The binder covered a largely acidic patch on FAD synthase, made up of two helical stretches and the loops beside them.

Target sequence: MPKRILTFGAFDPLHDGHRDLFAQARALGDQLHVVVARDSMIAAVKGHKASTKELDRLRAVVADPHVTTAQLGDELPEEYALLRSLYFDVLAAGYDQKPNDAGMREVLAEADQTAEVVRLRAYKPDVYKSSLLK

Starting antibody Fv: VH: QVQLQQPGTDLVKPGASVKLSCKASGYTFTDHSMHWVKQRPGQGLEWIGNIIPLSGKTNQNEKFKNKATLTVDKSSSTAYMHLSSLTSEDSAVYYCAINQNGIAYWGQGTTLTVSS VL: DIVMTQSQKFMSTSVGDRVSVTCKASQNVNNVLAWYQQKPGQSPKALIYSAYNRLSGVPDRFTGSGSGTDFTLTISDVQSEDLTEYFCEQNLSKHKTFGGGTKLEIK

Predicted starting complex, target first:
Amino acid sequence: MPKRILTFGAFDPLHDGHRDLFAQARALGDQLHVVVARDSMIAAVKGHKASTKELDRLRAVVADPHVTTAQLGDELPEEYALLRSLYFDVLAAGYDQKPNDAGMREVLAEADQTAEVVRLRAYKPDVYKSSLLK
Amino acid sequence: QVQLQQPGTDLVKPGASVKLSCKASGYTFTDHSMHWVKQRPGQGLEWIGNIIPLSGKTNQNEKFKNKATLTVDKSSSTAYMHLSSLTSEDSAVYYCAINQNGIAYWGQGTTLTVSS
Amino acid sequence: DIVMTQSQKFMSTSVGDRVSVTCKASQNVNNVLAWYQQKPGQSPKALIYSAYNRLSGVPDRFTGSGSGTDFTLTISDVQSEDLTEYFCEQNLSKHKTFGGGTKLEIK
């Protein structure tokens, strides 16, 4: 069976730091599936509107050559309905993406999933930190 | 080999409390939620709730909110369910289970009888 | 809550027959549905996960089909050991729910 890699994020907006993370994630396996946070999820978690609409963010992610498939995520936090429905071998997280690795394993347990958690390396972190671009 | 060991039976009086155990082996205990399920004779299965062993966080069926309390002991790889204020409606088989990517592994179940 | 309905509590069949057990969800559960077999005095045994994926060691006469709200477990070439109870479970939501069960009996 092909090795499937899952990653997720807001990608608001998508930038070259994200594209580098997609390249790293894709290199871990055969297929990369990306979950793009909905506008409702960003508002609920961060307390502010996304700067780019979710369908535009999804379109940008799908266009990346390292992305095999992509979709929008759940509407609200802690539902994990989508995560429960997915098949994947590896959960790939950006170097500064929250939660930490123990928190990622907790999310997987909440969703009744078992996958390897891999923390990806930084790409030009002084330029492409998500906190610097907001 | 996943194994979930539960005591086979327990007989208790109405109004008492009981603490049911589920000892896990054959996998990394902290990687999987522990689920609890009630089965009454002639009445299907009811999900009671789960506990995430790493954090102790629980999710519970609202019906059992004031009936069941879920805990874990990570050092012994054992999950517990405390049932309070027992009535005859609590007489059932109680299972613990883990779900591993859609595949459930069940304990043998504890038959609880609440009788005067 | 997502209600899971198995409309037939009992079904009569004979060894060698083909039988289908149905399960209906009150709302879309995608393919996140499991089928279990339970013999008297035993814990449930998983047969099918994700609607159509057979677990290792489950005979290939058991097949699952359907998605969304309508699901079927089909047993081809029924054997005497198959004359027991079957139920479905949705795992899409945090609050897991189960069908009421269908008992297969000798005709």
């Amino acid at each position: 069976m092909p090795k499937r890699i899952l990653t997720f994020g807001a990608f608001d907006p998508l930038h070259d730091g994200h594209r580098d993370l997609f390249a790293q994630a894709r290199a871990l396996g055969d297929q990369l599936h990306v979950v793009v946070a909905r506008d409702s999820m960003i508002a609920a978690v961060k307390g502010h509107k996304a700067s780019t609409k979710e369908l535009d963010r999804l379109r940008a992610v799908v266009a990346d050559p390292h992305v095999t498939t992509a979709q929008l995520g759940d509407e609200l936090p802690e539902e994990y309905a989508l995560l429960r429905s997915l098949y994947f071998d590896v959960l790939a997280a950006g170097y500064d993406q929250k939660p930490n690795d123990a928190g990622m394993r907790e999310v997987l347990a909440e969703a009744d999933q078992t996958a390897e958690v891999v923390r990806l390396r930084a790409y030009k972190p002084d330029v492409y930190k998500s906190s610097l671009l907001k | 080999q996943v194994q979930l060991q539960q005591p086979g039976t327990d007989l208790v009086k109405p109004g008492a409390s009981v603490k049911l155990s589920c000892k896990a082996s054959g996998y990394t205990f902290t990687d999987h939620s522990m689920h609890w399920v009630k089965q009454r004779p002639g009445q299907g299965l009811e999900w009671i709730g789960n506990i995430i062993p790493l954090s102790g966080k629980t999710n519970q069926n609202e019906k059992f909110k004031n009936k069941a309390t879920l805990t874990v002991d990570k050092s012994s790889s054992t999950a517990y369910m405390h049932l309070s204020s027992l009535t005859s409606e609590d007489s059932a088989v109680y299972y613990c289970a883990i779900n591993q990517n859609g595949i459930a592994y069940w304990g043998q179940g504890t038959t609880l009888t609440v009788s005067s | 809550d997502i209600v899971m309905t198995q409309s037939q509590k009992f079904m009569s069949t004979s060894v060698g027959d083909r039988v289908s057990v149905t399960c209906k969800a009150s709302q879309n559960v995608n393919n996140v549905l499991a089928w279990y077999q339970q013999k008297p005095g035993q814990s449930p045994k998983a047969l099918i996960y994700s609607a159509y994926n057979r677990l290792s060691g489950v005979p290939d006469r058991f097949t699952g089909s359907g998605s969304g709200t309508d699901f079927t477990l089909t047993i081809s070439d029924v054997q005497s050991e198959d004359l027991t109870e079957y139920f479905c479970e949705q795992n899409l939501s945090k609050h897991k729910t189960f069908g009421g069960g269908t008992k297969l009996e000798i005709k």

Numbering runs sequentially along each chain. Binder residues are labelled heavy or light, and all others are the target's. All structures and binding effects here were computed and would need confirming by experiment.

At the start, the heavy chain lay along the target's helix from Ala102 to Glu110 and the following loop through Thr114. The light chain covered Glu78, Ala81, Arg84 and Ser85, and both chains reached Glu110 and Asp112.

The heavy S33V + light S93G design was predicted to associate far less readily than the start, which remained the running best. Heavy Ser33, in CDR-H1, had hydrogen-bonded to the backbone of Ala109, while light Ser93 only grazed Arg84. The mutant could not be placed reliably on the target. A branched valine may have crowded the helix, or glycine may have loosened CDR-L3, but the two effects could not be separated.

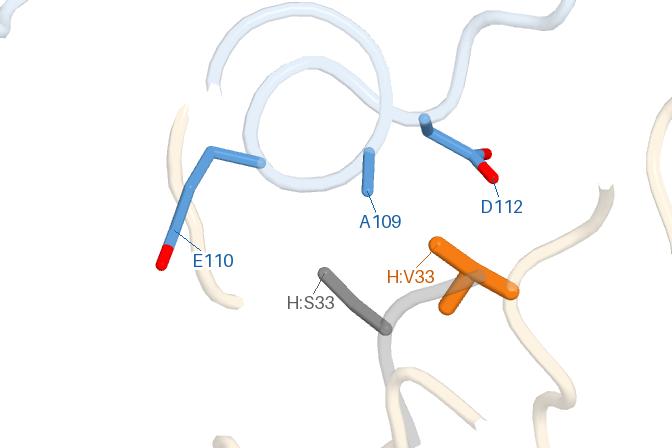
Heavy S33V, with the old side chain in gray, the new one in orange, and target Ala109, Glu110 and Asp112 in blue. Only one of the repeated predictions is pictured each time, with dashes for its possible hydrogen bonds; the text counts only contacts that most of the models share.

Light N30K + N91R probably improved binding, according to the prediction, and became the running best. Light Asn30 had made no lasting contact, whereas the lysine brushed Leu82 and Ser85. Light residue 91 skimmed Arg84 before and after, and heavy Leu54 lost its packing against Ala102. These contacts hardly explained the gain, though added positive charge may have suited the acidic surface.

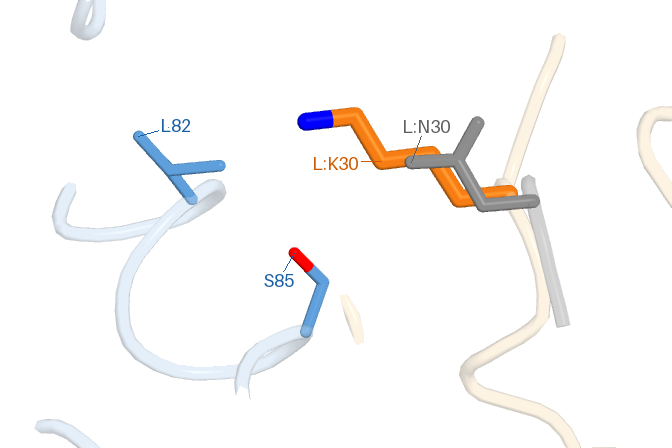
Light N30K with target Leu82 and Ser85.

The binder was next changed by heavy K57D. What followed for predicted binding was a large impairment, and the mutation was dropped. Heavy Lys57, in CDR-H2, had paired with Glu78 at the start and formed a salt bridge with Glu110 in the running best. With aspartate, no dependable complex emerged, plausibly because attraction had turned into repulsion between carboxylates.

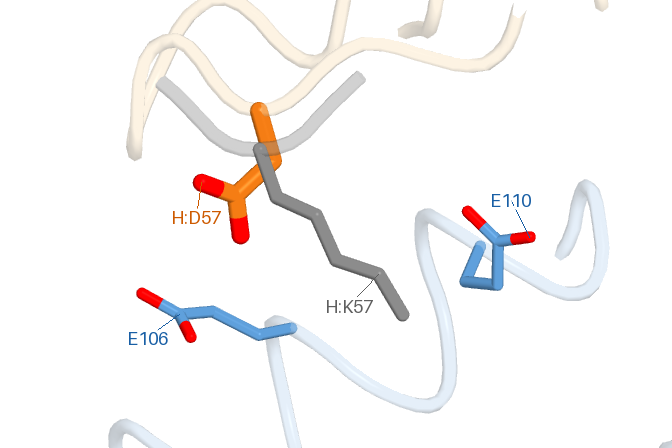
Heavy K57D with target Glu106 and Glu110.

Bearing heavy S33A + N59F, the binder was modelled to bind with about unchanged strength, and the running best stood. Heavy Ala33 gave up the hydrogen bond to Ala109, keeping only faint contact with that residue and Asp112. Heavy Asn59 had hydrogen-bonded to Glu110, but phenylalanine found no stable partner. The salt bridges from heavy Lys57 to Glu110 and light Lys96 to Asp112 also disappeared. The contacts did not reveal why these losses cost so little.

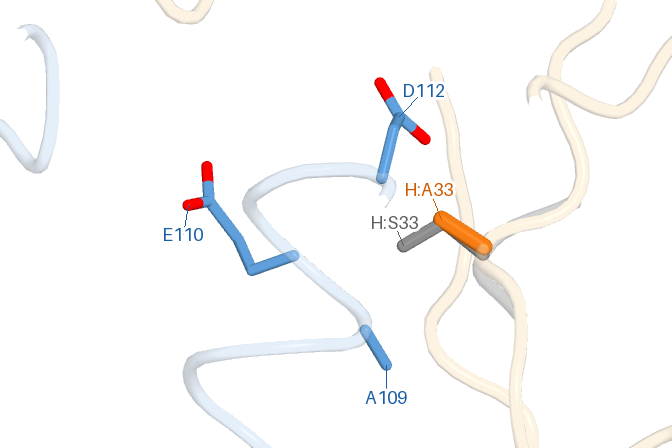
Heavy S33A with target Ala109, Glu110 and Asp112.

The takeaway for heavy H32D + light S93G was that computed binding deteriorated, so neither was kept. Heavy His32 had rested against Thr114, and the aspartate hydrogen-bonded to it instead. Light residue 93 stayed in marginal contact with Arg84, and heavy Ile52 gained packing against Ala109. A negative charge near an acidic surface, or a more flexible CDR-L3, may have outweighed the new contacts.

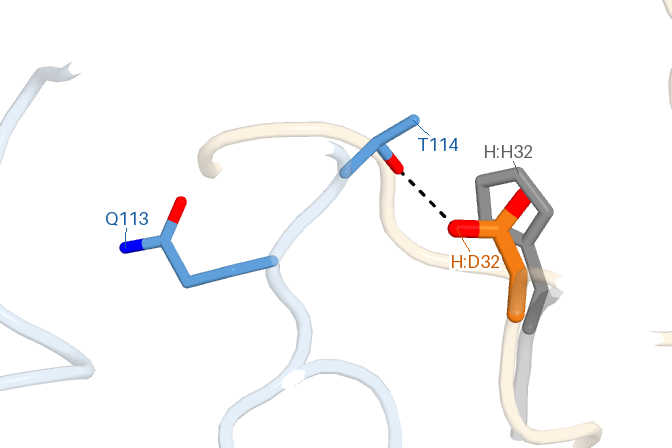
Heavy H32D with target Gln113 and Thr114.

The heavy S33T + light K30S + light R91N design was expected to associate much less readily than the running best and was set aside. Heavy Thr33 preserved the hydrogen bond to Ala109. Light Ser30 lost touch with Leu82 and Ser85, while light Asn91 still grazed Arg84. Elsewhere, heavy Asn101 lost both its packing against Thr114 and its bond to that residue's backbone. Threonine's extra methyl group, the removal of two positive charges, or both could have been responsible.

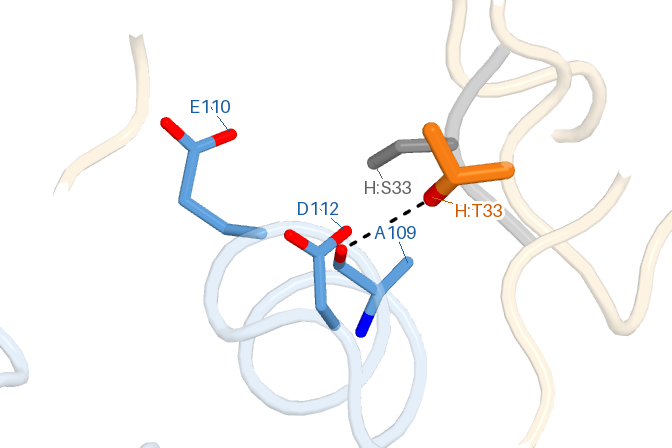
Heavy S33T with target Ala109, Glu110 and Asp112.

Heavy S33L probably impaired binding severely, judging by the computation, and was discarded. It replaced the serine bonded to the Ala109 backbone, and no trustworthy binding arrangement was found. As a lone mutation, it tied the damage to this position. Alanine had also lacked the hydroxyl yet been tolerated in a pair, so leucine's bulk seemed the likelier cause.

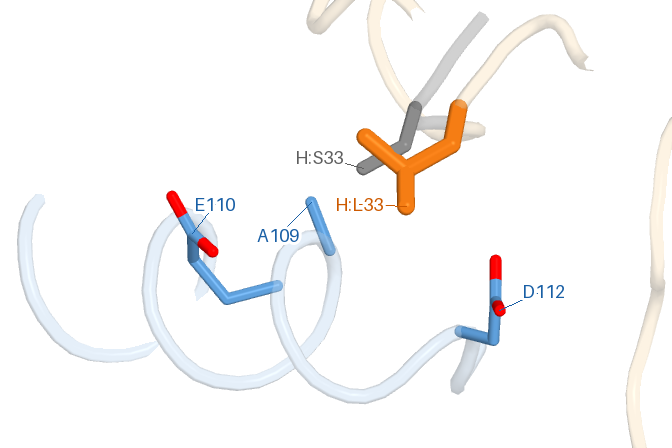
Heavy S33L with target Ala109, Glu110 and Asp112.

The binder was then altered by heavy H32Q. The predicted result was enhanced binding, and this design became the running best. Where histidine had packed against Thr114, glutamine made only glancing contact with Ala109, Gln113 and Thr114, which left the gain without a clear structural cause. A flexible, neutral amide may have fitted this polar edge better than a ring or a carboxylate.

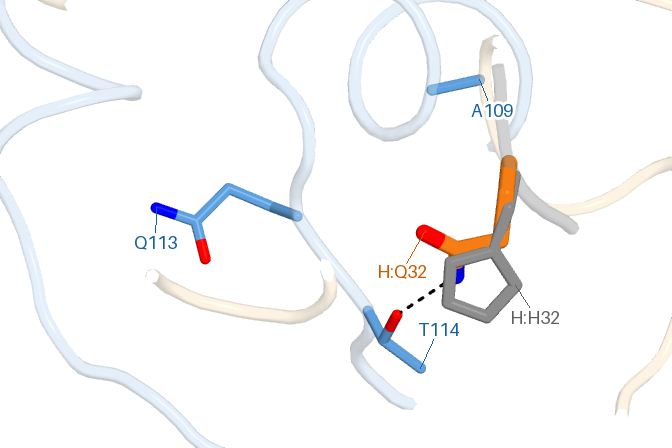
Heavy H32Q with target Ala109, Gln113 and Thr114.

Carrying heavy G102R, the binder was predicted to hold the target about as strongly as before, and the running best was unchanged. Heavy Gly102, in CDR-H3, had no consistent contact, whereas arginine lay against Tyr87 and hydrogen-bonded to the Leu86 backbone. Neighbouring heavy Asn101 lost its bonds to the backbones of Asp112 and Thr114, and instead bonded to Thr114 through its own backbone. The gains and losses may have cancelled.

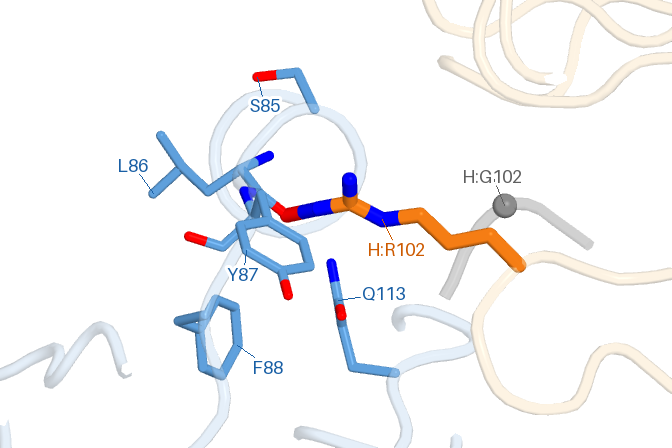
Heavy G102R with target Ser85, Leu86, Tyr87, Phe88 and Gln113.

For heavy L54K + N59K, the upshot was that modelled binding declined, and the pair was left behind. Heavy Leu54 had been leaning on Glu106 and heavy Asn59 hydrogen-bonding to Glu110, but neither lysine settled on the target. Light Lys94 also lost its salt bridge to Glu110, although heavy Gln32 gained packing against Thr114. Positive charge without a partner was apparently a poor exchange for established contacts.

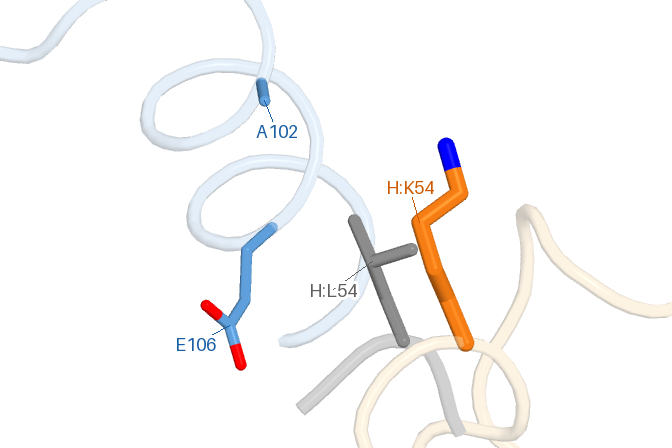
Heavy L54K with target Ala102 and Glu106.

The heavy N59L + heavy N101D + light R91K design was computed to associate far less readily than the running best and went no further. Heavy Asn59 had bonded to Glu110, heavy Asn101 had engaged Asp112 and Thr114, and light Arg91 had brushed Arg84. The mutant's position on the target was too uncertain to assign contacts. A new carboxylate near Asp112 was a plausible liability, as was leucine's inability to hydrogen-bond through its side chain, but no mutation was isolated.

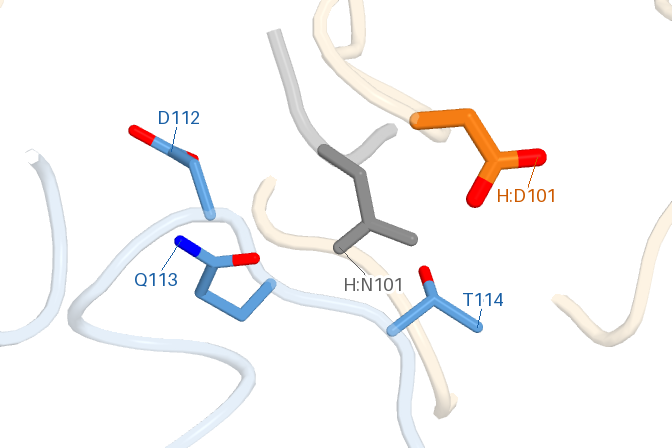
Heavy N101D, laid onto the earlier design's pose, with target Asp112, Gln113 and Thr114.

Heavy S33W probably weakened binding greatly, by the model's estimate, and was rejected. With tryptophan replacing the serine that bonded to Ala109, the binder had no reliable placement. As with leucine, the simplest inference was that the helix sat too close to admit a large side chain.

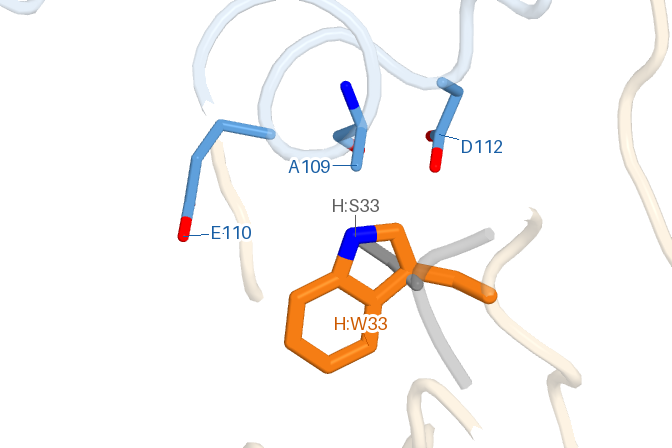
Heavy S33W with target Ala109, Glu110 and Asp112.

The binder was changed by heavy S33A + Q100Y + G102R. An enhancement of predicted binding followed, making this the running best. Heavy Tyr100 packed against Thr114, where glutamine had only skimmed Asp112 and Thr114. Heavy Arg102, unlike the glycine, lay against Tyr87, bonded to the Phe88 backbone and formed a salt bridge with Asp89. Heavy Ala33 lost the bond to Ala109, heavy Leu54 regained Ala102, heavy Asn101 rearranged as it had with G102R alone, and light Lys94 lost its bond to the Glu78 backbone. Since the arginine alone had made little difference, the tyrosine or alanine presumably contributed, perhaps by helping it reach Asp89.

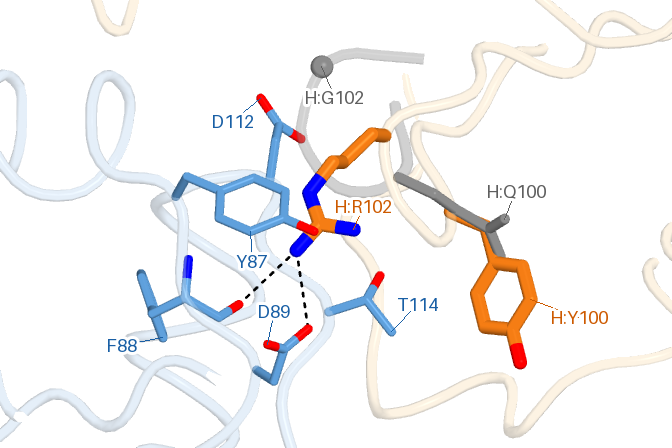
Heavy Q100Y + G102R with target Tyr87, Phe88, Asp89, Asp112 and Thr114.

Bearing heavy A33V + heavy Y100E + light N31S, the binder was expected to bind far less strongly, and none of these was retained. Heavy Val33 pressed against Ala109, which alanine had merely grazed, but heavy Glu100 kept little of the tyrosine's contact with Thr114. Light Ser31 lost the asparagine's slight contact with Ser85. The hydrogen bonds from heavy Gln32 to Thr114 and heavy Asn59 to Glu110 vanished, as did heavy Leu54's packing against Ala102. Valine may have wedged the helix away, and glutamate may have been repelled by the acidic surface.

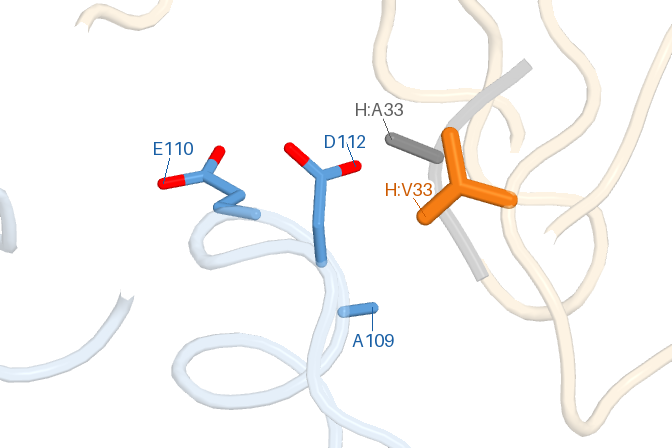
Heavy A33V with target Ala109, Glu110 and Asp112.

The best design overall combined heavy H32Q + S33A + Q100Y + G102R with light N30K + N91R. It was predicted to bind far better than the start, with a confidently modelled interface.

Final sequence: VH: QVQLQQPGTDLVKPGASVKLSCKASGYTFTDQAMHWVKQRPGQGLEWIGNIIPLSGKTNQNEKFKNKATLTVDKSSSTAYMHLSSLTSEDSAVYYCAINYNRIAYWGQGTTLTVSS VL: DIVMTQSQKFMSTSVGDRVSVTCKASQNVKNVLAWYQQKPGQSPKALIYSAYNRLSGVPDRFTGSGSGTDFTLTISDVQSEDLTEYFCEQRLSKHKTFGGGTKLEIK

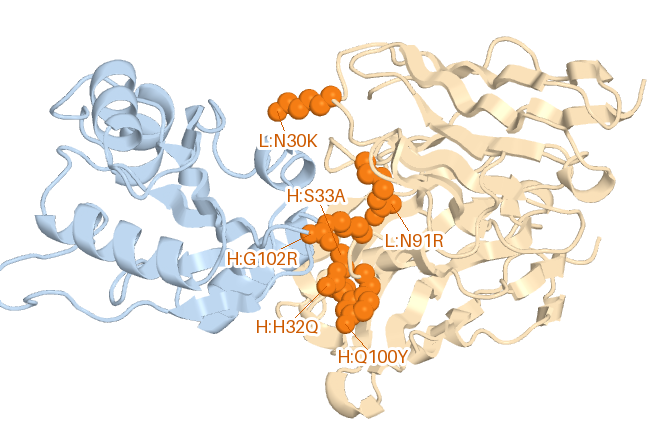
The whole final complex, with the target pale blue, the binder pale orange and side chains that differ from the start as orange spheres.

The predictions favored a binder that met the target's carboxylates with well-placed positive charges and hydrogen-bond donors. In the final complex, Asp112 was held by heavy His35 and Asn99 and by light Arg91 and Lys96. Glu110 paired with heavy Lys57 and Asn59, Glu106 with heavy Ser55, and Asp89 with heavy Arg102. Hydrophobic side chains covered the helices, with heavy Ile52 and Leu54 on one and light Val32 and Leu92 on the other. Around Thr114, the favored combination was neutral amides at heavy 32 and 101 and an aromatic ring at heavy 100.

The clearest preferences were to keep heavy 33 as small as serine or alanine and to avoid reversing the charge at heavy 57. Acidic residues at heavy 32, 100 or 101, lysines at heavy 54 and 59, and glycine at light 93 also appeared in designs predicted to bind worse, though only alongside other mutations.